An arginine, carried on a helix and followed in sequence by a leucine and a tyrosine, was the most distinctive residue of the site studied on an XRE family transcriptional regulator. A 122-residue nanobody against this site was varied by successive swaps, each mutant being made from, and compared with, the best design so far, the incumbent. None of these nanobodies was made or assayed, and all structures and binding effects were computed.

Target sequence: MDKDLAHRNILSRFYQALDDLIAKKIIRGVNTYCRLYGIDRRNLTKQREDLSRSIFDVSWLVPLVSVYNISATWLLTGTGEMYT

Starting nanobody: QVQLVESGGGSVQPGESLRLSCQASGRPVSSFPVAWYRQAPGKQRELVARIGLLGGTNYGDSAWGRFTISRDNTRNTVYLQMTSLNVEDTAVYYCNGLVPSEDDLSSLTDYWGRGTQVTVSS

Residues were numbered sequentially along each chain, without an antibody numbering scheme. In the starting model the arginine, target Arg35, formed a salt bridge with nanobody Asp110 and a hydrogen bond with Asn96, and lay against Pro33, Arg50 and Leu98. From CDR2, Leu53 and Leu54 covered target Tyr37, while Asn58 met the adjoining loop. Framework Asp61 paired with target Arg42.

## Asn96→Lys

Predicted binding was greatly reduced by Asn96→Lys in CDR3. The asparagine had hydrogen-bonded to target Arg35, whereas the mutant could not be placed reliably on the target. Lysine cannot accept a hydrogen bond from arginine and shares its positive charge, so an attraction was probably exchanged for a repulsion.

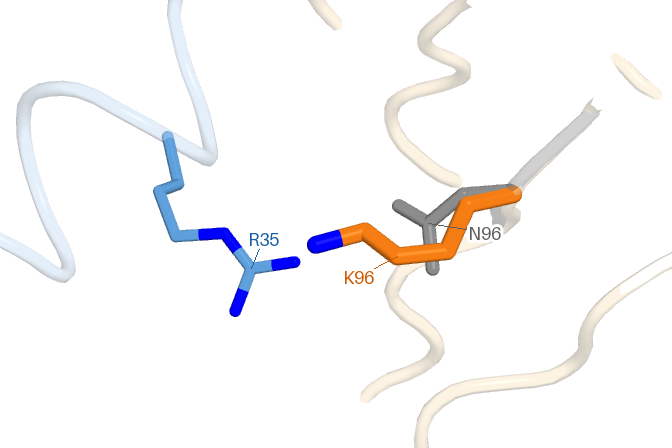
Asn96→Lys is overlaid on the incumbent's pose beside target Arg35, with the old side chain gray, the new one orange and the target residue blue. In every panel, a dashed line is a polar contact in that particular model; some don't hold up in repeat predictions, and the text doesn't count them.

## Asn58→Tyr

The CDR2 swap Asn58→Tyr was strongly disfavored by the calculation. Asn58 had rested on target Gly38, Ile39 and Asp40, with a hydrogen bond to the Asp40 backbone. No dependable binding mode emerged with tyrosine, whose ring may have been too large to lie so close to this loop.

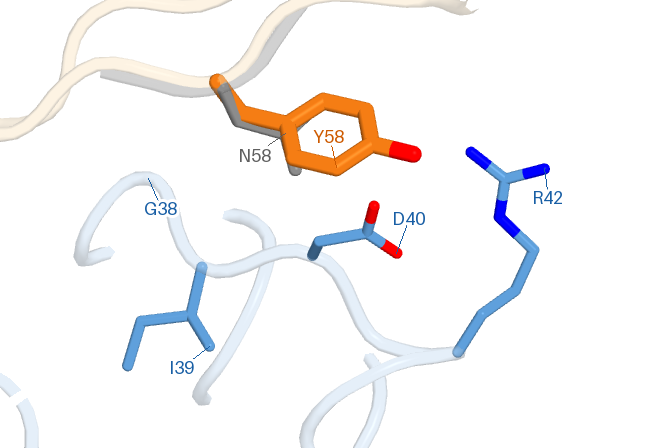
Asn58→Tyr is overlaid on the incumbent's pose, with target Gly38, Ile39, Asp40 and Arg42.

## Pro33→Arg/Leu53→Met

Together, Pro33→Arg/Leu53→Met were predicted to destabilize the complex severely. In CDR1, Pro33 had contacted target Arg35 and Leu36; in CDR2, Leu53 had touched target Tyr37 and shared a main-chain hydrogen bond with Leu36. The mutant's orientation was uncertain. A new positive charge beside Arg35 was a plausible cause, although its effect could not be separated from that of the methionine.

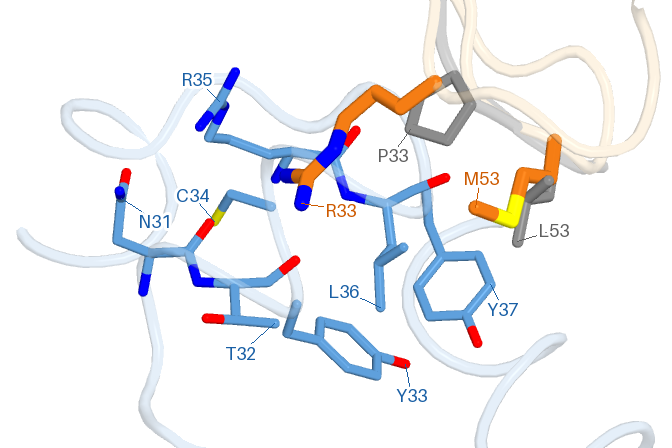
Pro33→Arg/Leu53→Met is superimposed on the incumbent's pose, alongside target residues Asn31 through Tyr37.

## Leu98→Gly

The CDR3 swap Leu98→Gly improved predicted binding, and the mutant became the incumbent. Leucine had pressed against target Arg35, which glycine hardly reached, but contacts appeared elsewhere. Nanobody Asp104 formed a salt bridge with target Arg28, Ser106 met target Ile27, and Leu53 settled against target Leu36. Glycine has no side chain and allows unusual backbone angles, which may have let CDR3 rearrange over more of the site.

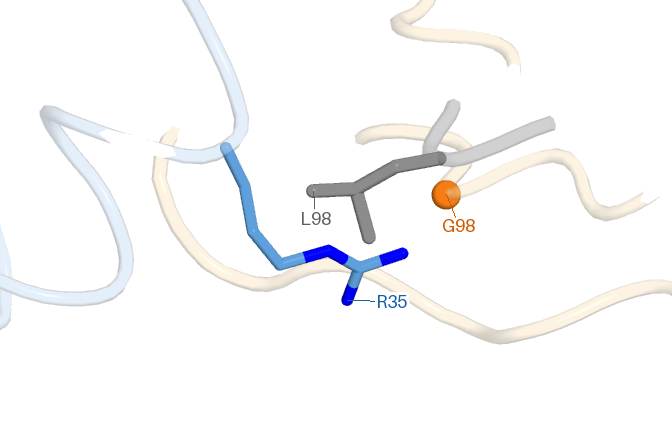
Leu98→Gly is shown beside target Arg35.

## Arg50→Tyr/Ser107→Gly

With Arg50→Tyr/Ser107→Gly, predicted binding fell sharply. Arg50 in CDR2 had lain against target Arg35 despite their like charges, and Ser107 in CDR3 had hydrogen-bonded to target Arg28. Although the mutant removed that pairing of like charges, it yielded no well-defined complex. The bulk of tyrosine, the loss of the serine hydroxyl or a looser CDR3 could each have been responsible.

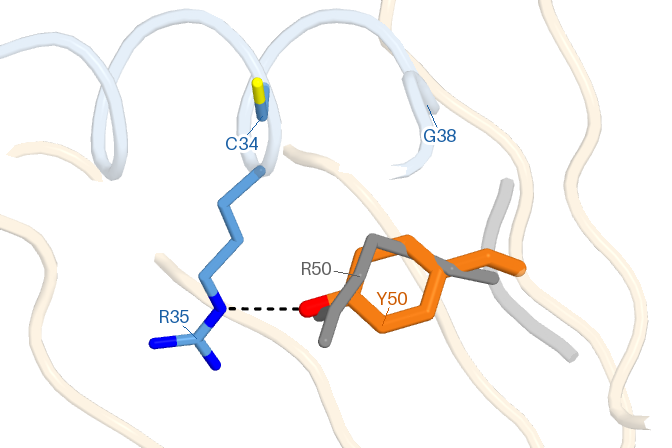
The Arg50→Tyr swap is shown with target Cys34, Arg35 and Gly38.

## Gly98→Val

The calculation heavily disfavored Gly98→Val. Glycine had only grazed target Arg35, yet with valine the nanobody lost its defined position on the target. Because the larger leucine had been accommodated in the starting design, size alone was an unlikely explanation. Valine branches next to the backbone and may have prevented the loop shape that glycine allowed.

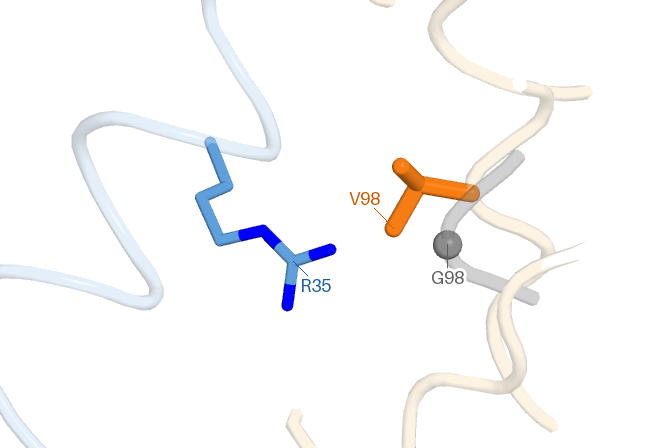
Gly98→Val is shown next to target Arg35.

## Ser106→Tyr

Ser106→Tyr in CDR3 was predicted to stabilize the complex greatly and was carried forward. Serine had contacted only target Ile27, whereas tyrosine spread across Lys25, Ile27 and Arg28 and formed a main-chain hydrogen bond with Arg28. Its neighbors also engaged, Leu105 with target Leu36 and Ser107 with Arg28, although the salt bridge from Asp104 to Arg28 was lost. An aromatic ring suits isoleucine and the hydrocarbon stems of lysine and arginine, and this broader packing apparently outweighed the missing ion pair.

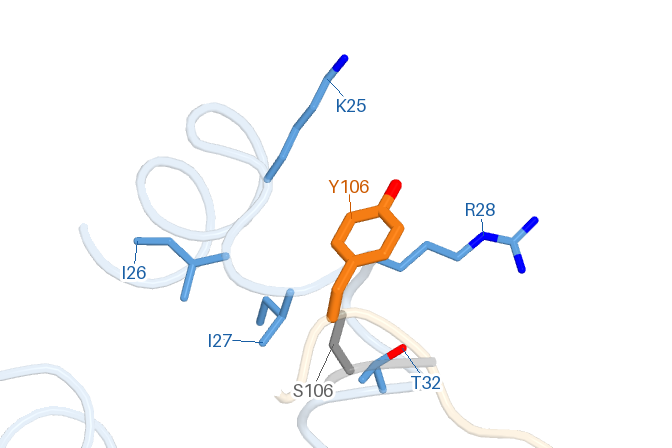
Ser106→Tyr is shown with target Lys25, Ile26, Ile27, Arg28 and Thr32.

## Arg50→Leu/Gly56→Phe

The CDR2 double mutant Arg50→Leu/Gly56→Phe was favored by the calculation and replaced the incumbent. Leu50 kept the contact with target Arg35 without placing a positive charge beside it. Gly56 had scarcely reached target Tyr37 and Gly38, while Phe56 lay against Ser59 and Val62 on a target helix. Both relief of repulsion and added nonpolar contact were reasonable explanations, but neither swap was examined alone.

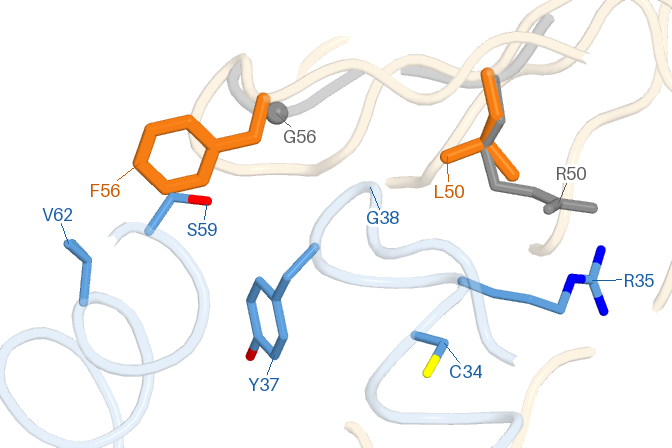
Arg50→Leu/Gly56→Phe is shown with target Cys34, Arg35, Tyr37, Gly38, Ser59 and Val62.

## Pro33→Lys/Leu54→Asn

A large reduction in predicted binding followed Pro33→Lys/Leu54→Asn. Pro33 had abutted target Arg35 and Leu36, and Leu54 had occupied a hydrophobic patch formed by target Tyr37, Pro63 and Val67. No trustworthy arrangement was found for the mutant. Lysine could have repelled Arg35, and asparagine offered a polar amide to a nonpolar surface, so either or both may have contributed.

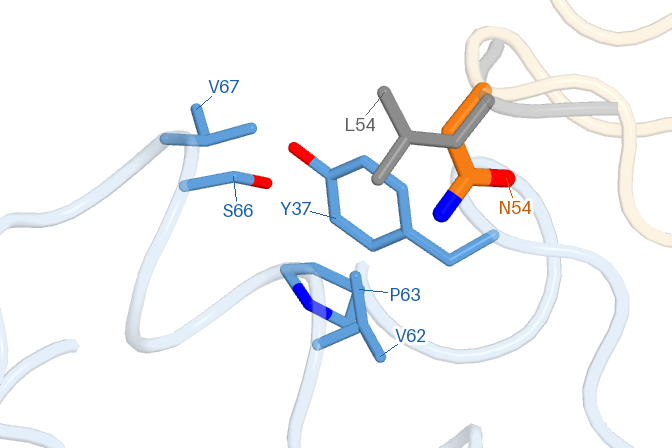
The Leu54→Asn swap is overlaid on the incumbent's pose, with target Tyr37, Val62, Pro63, Ser66 and Val67.

## Asn96→Pro

Asn96→Pro was predicted to destabilize the complex markedly. Proline lacked the amide that had bonded to target Arg35, and the mutant's placement was unreliable. Its ring may also have distorted the base of CDR3. Since lysine had fared similarly, the simplest shared explanation was the loss of asparagine's hydrogen bond.

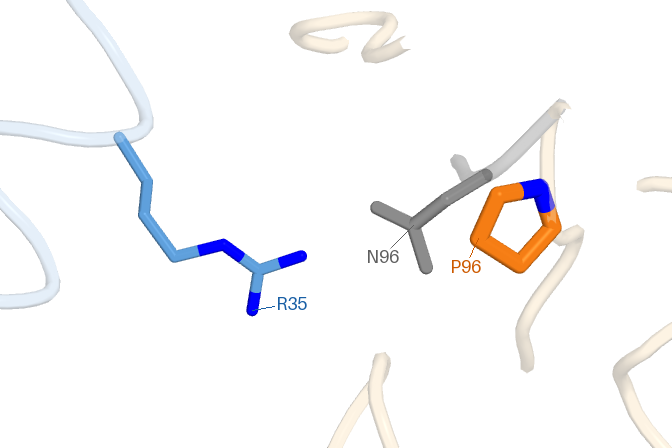
Asn96→Pro is superimposed on the incumbent's pose beside target Arg35.

## Asn58→Ser/Leu105→Asp

Predicted binding was reduced in the Asn58→Ser/Leu105→Asp mutant. Ser58 still touched target Ile39 and Asp40 and hydrogen-bonded to the backbone of Gly38, which nanobody Leu50 now also reached. In CDR3, however, Leu105 had rested on target Leu36, and Asp105 made no persistent contact. The loss of this hydrophobic pairing may have outweighed the gains, though a cost from the serine could not be excluded.

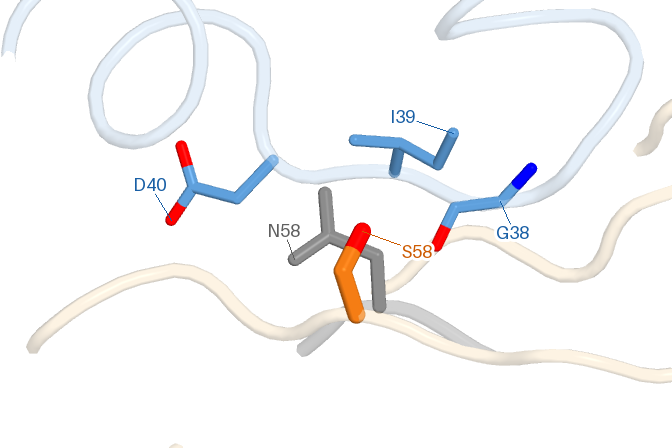
The Asn58→Ser swap is shown with target Gly38, Ile39 and Asp40.

## Leu54→Glu

The calculation disfavored Leu54→Glu in CDR2. Glutamate found a hydrogen bond to target Ser66 but gave up leucine's contacts with Tyr37, Pro63 and Val67. That polar interaction probably did not compensate for uncovering the hydrophobic patch and holding a charge at its edge.

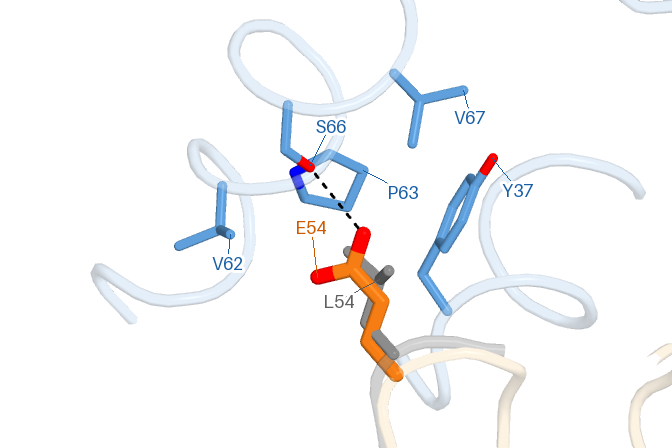
Leu54→Glu is shown with target Tyr37, Val62, Pro63, Ser66 and Val67.

## Tyr106→Glu

Tyr106→Glu left predicted binding far weaker than the incumbent's. Glutamate still lay along target Lys25, Ile27 and Arg28, but formed no salt bridge with either basic residue. The main-chain hydrogen bond to Arg28 disappeared, as did the packing of Leu105 on target Leu36 and of Ser107 on Arg28. The ring thus seemed to seat this whole stretch of CDR3 in a way that neither serine nor a complementary charge could.

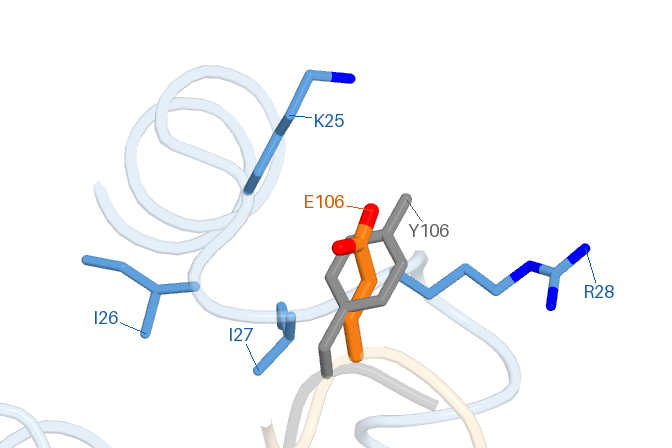
Tyr106→Glu is shown with target Lys25, Ile26, Ile27 and Arg28.

## Gly52→Ser/Asn96→Lys

The combination Gly52→Ser/Asn96→Lys was predicted to be strongly destabilizing. Gly52 in CDR2 had lightly brushed target residues Arg35 through Gly38, and Asn96 had bonded to Arg35; the mutant had no clear binding mode. Asn96→Lys alone had been very damaging in the starting design and may have sufficed here, so little could be concluded about the serine.

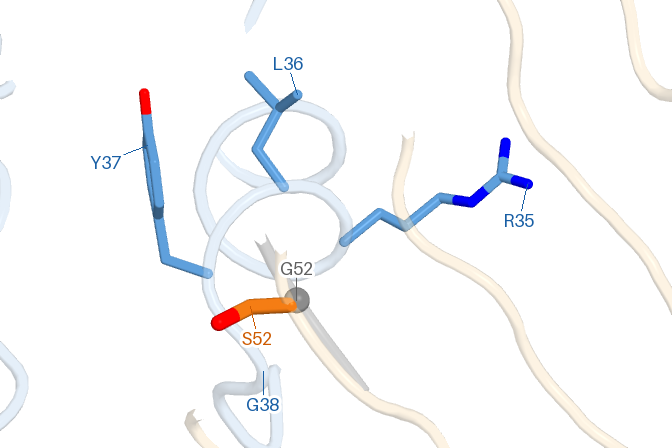
The Gly52→Ser swap is overlaid on the incumbent's pose, with target Arg35, Leu36, Tyr37 and Gly38.

## Gly97→Ile

Gly97→Ile in CDR3 reduced predicted binding by a wide margin. Both residues made only marginal contact with target Arg35, so the contacts did not explain the result. A bulky, branched side chain may have disturbed the nanobody's own loop structure.

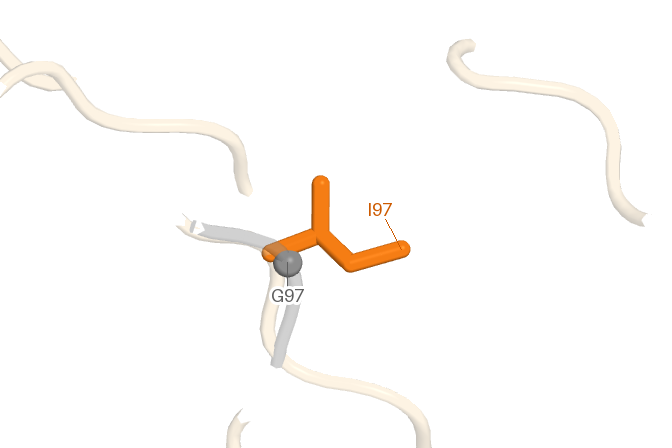
Gly97→Ile is shown with no target residue near enough to be drawn.

## Gly98→Asn

Gly98→Asn was strongly disfavored by the calculation. Glycine had made little contact with target Arg35, and although asparagine could in principle have accepted a hydrogen bond from it, no convincing complex emerged. Leucine, valine and asparagine had all fared worse than glycine, suggesting that room or backbone freedom mattered more here than polarity.

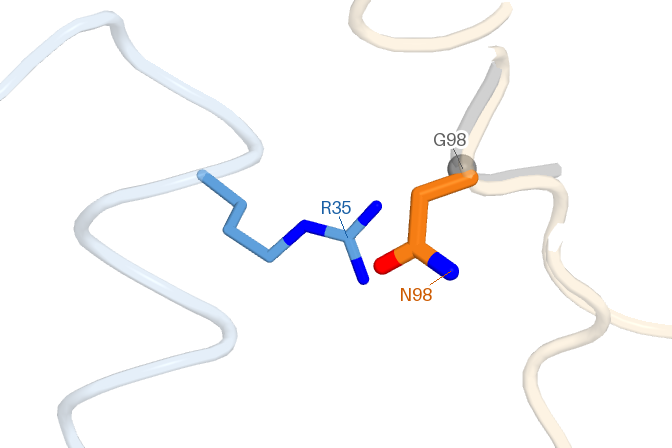
Gly98→Asn is superimposed on the incumbent's pose beside target Arg35.

## The final design and the target's preferences

The best design carried Arg50→Leu/Gly56→Phe/Leu98→Gly/Ser106→Tyr. Its predicted binding was greatly improved over the start, and its interface was modelled with confidence.

Final nanobody: QVQLVESGGGSVQPGESLRLSCQASGRPVSSFPVAWYRQAPGKQRELVALIGLLGFTNYGDSAWGRFTISRDNTRNTVYLQMTSLNVEDTAVYYCNGGVPSEDDLYSLTDYWGRGTQVTVSS

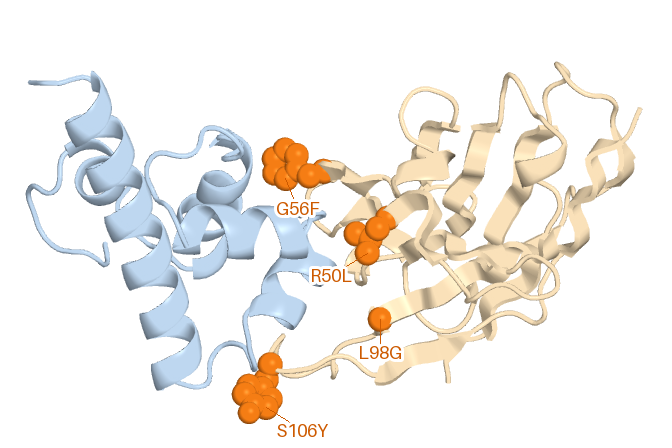
The whole final complex is shown with the target pale blue, the nanobody pale orange and the side chains that differ from the start as orange spheres.

The predictions favored a binder that surrounded target Arg35 with an acidic partner at position 110, a hydrogen-bonding amide at 96 and nonpolar residues at 33, 50 and 108. On one flank they favored an aromatic ring at 106 across target Lys25, Ile27 and Arg28, accompanied by Leu105 on target Leu36. On the other they favored hydrophobic CDR2 side chains: Leu54 on target Tyr37, Pro63 and Val67, and Phe56, assessed only together with Leu50, on Ser59 and Val62. The main-chain bond from Leu53 to target Leu36, a compact Asn58 against the target loop and the salt bridge from Asp61 to target Arg42 persisted from the starting design.

The calculations disfavored every mutant that put a positive charge at binder position 33 or 96, or a polar residue in place of leucine at 54 or 105, although several of these carried a second swap. They also disfavored proline at 96, tyrosine at 58 and glutamate at 106. At 97 and 98 they preferred glycine to every alternative tried, even though it offered the target almost no contact.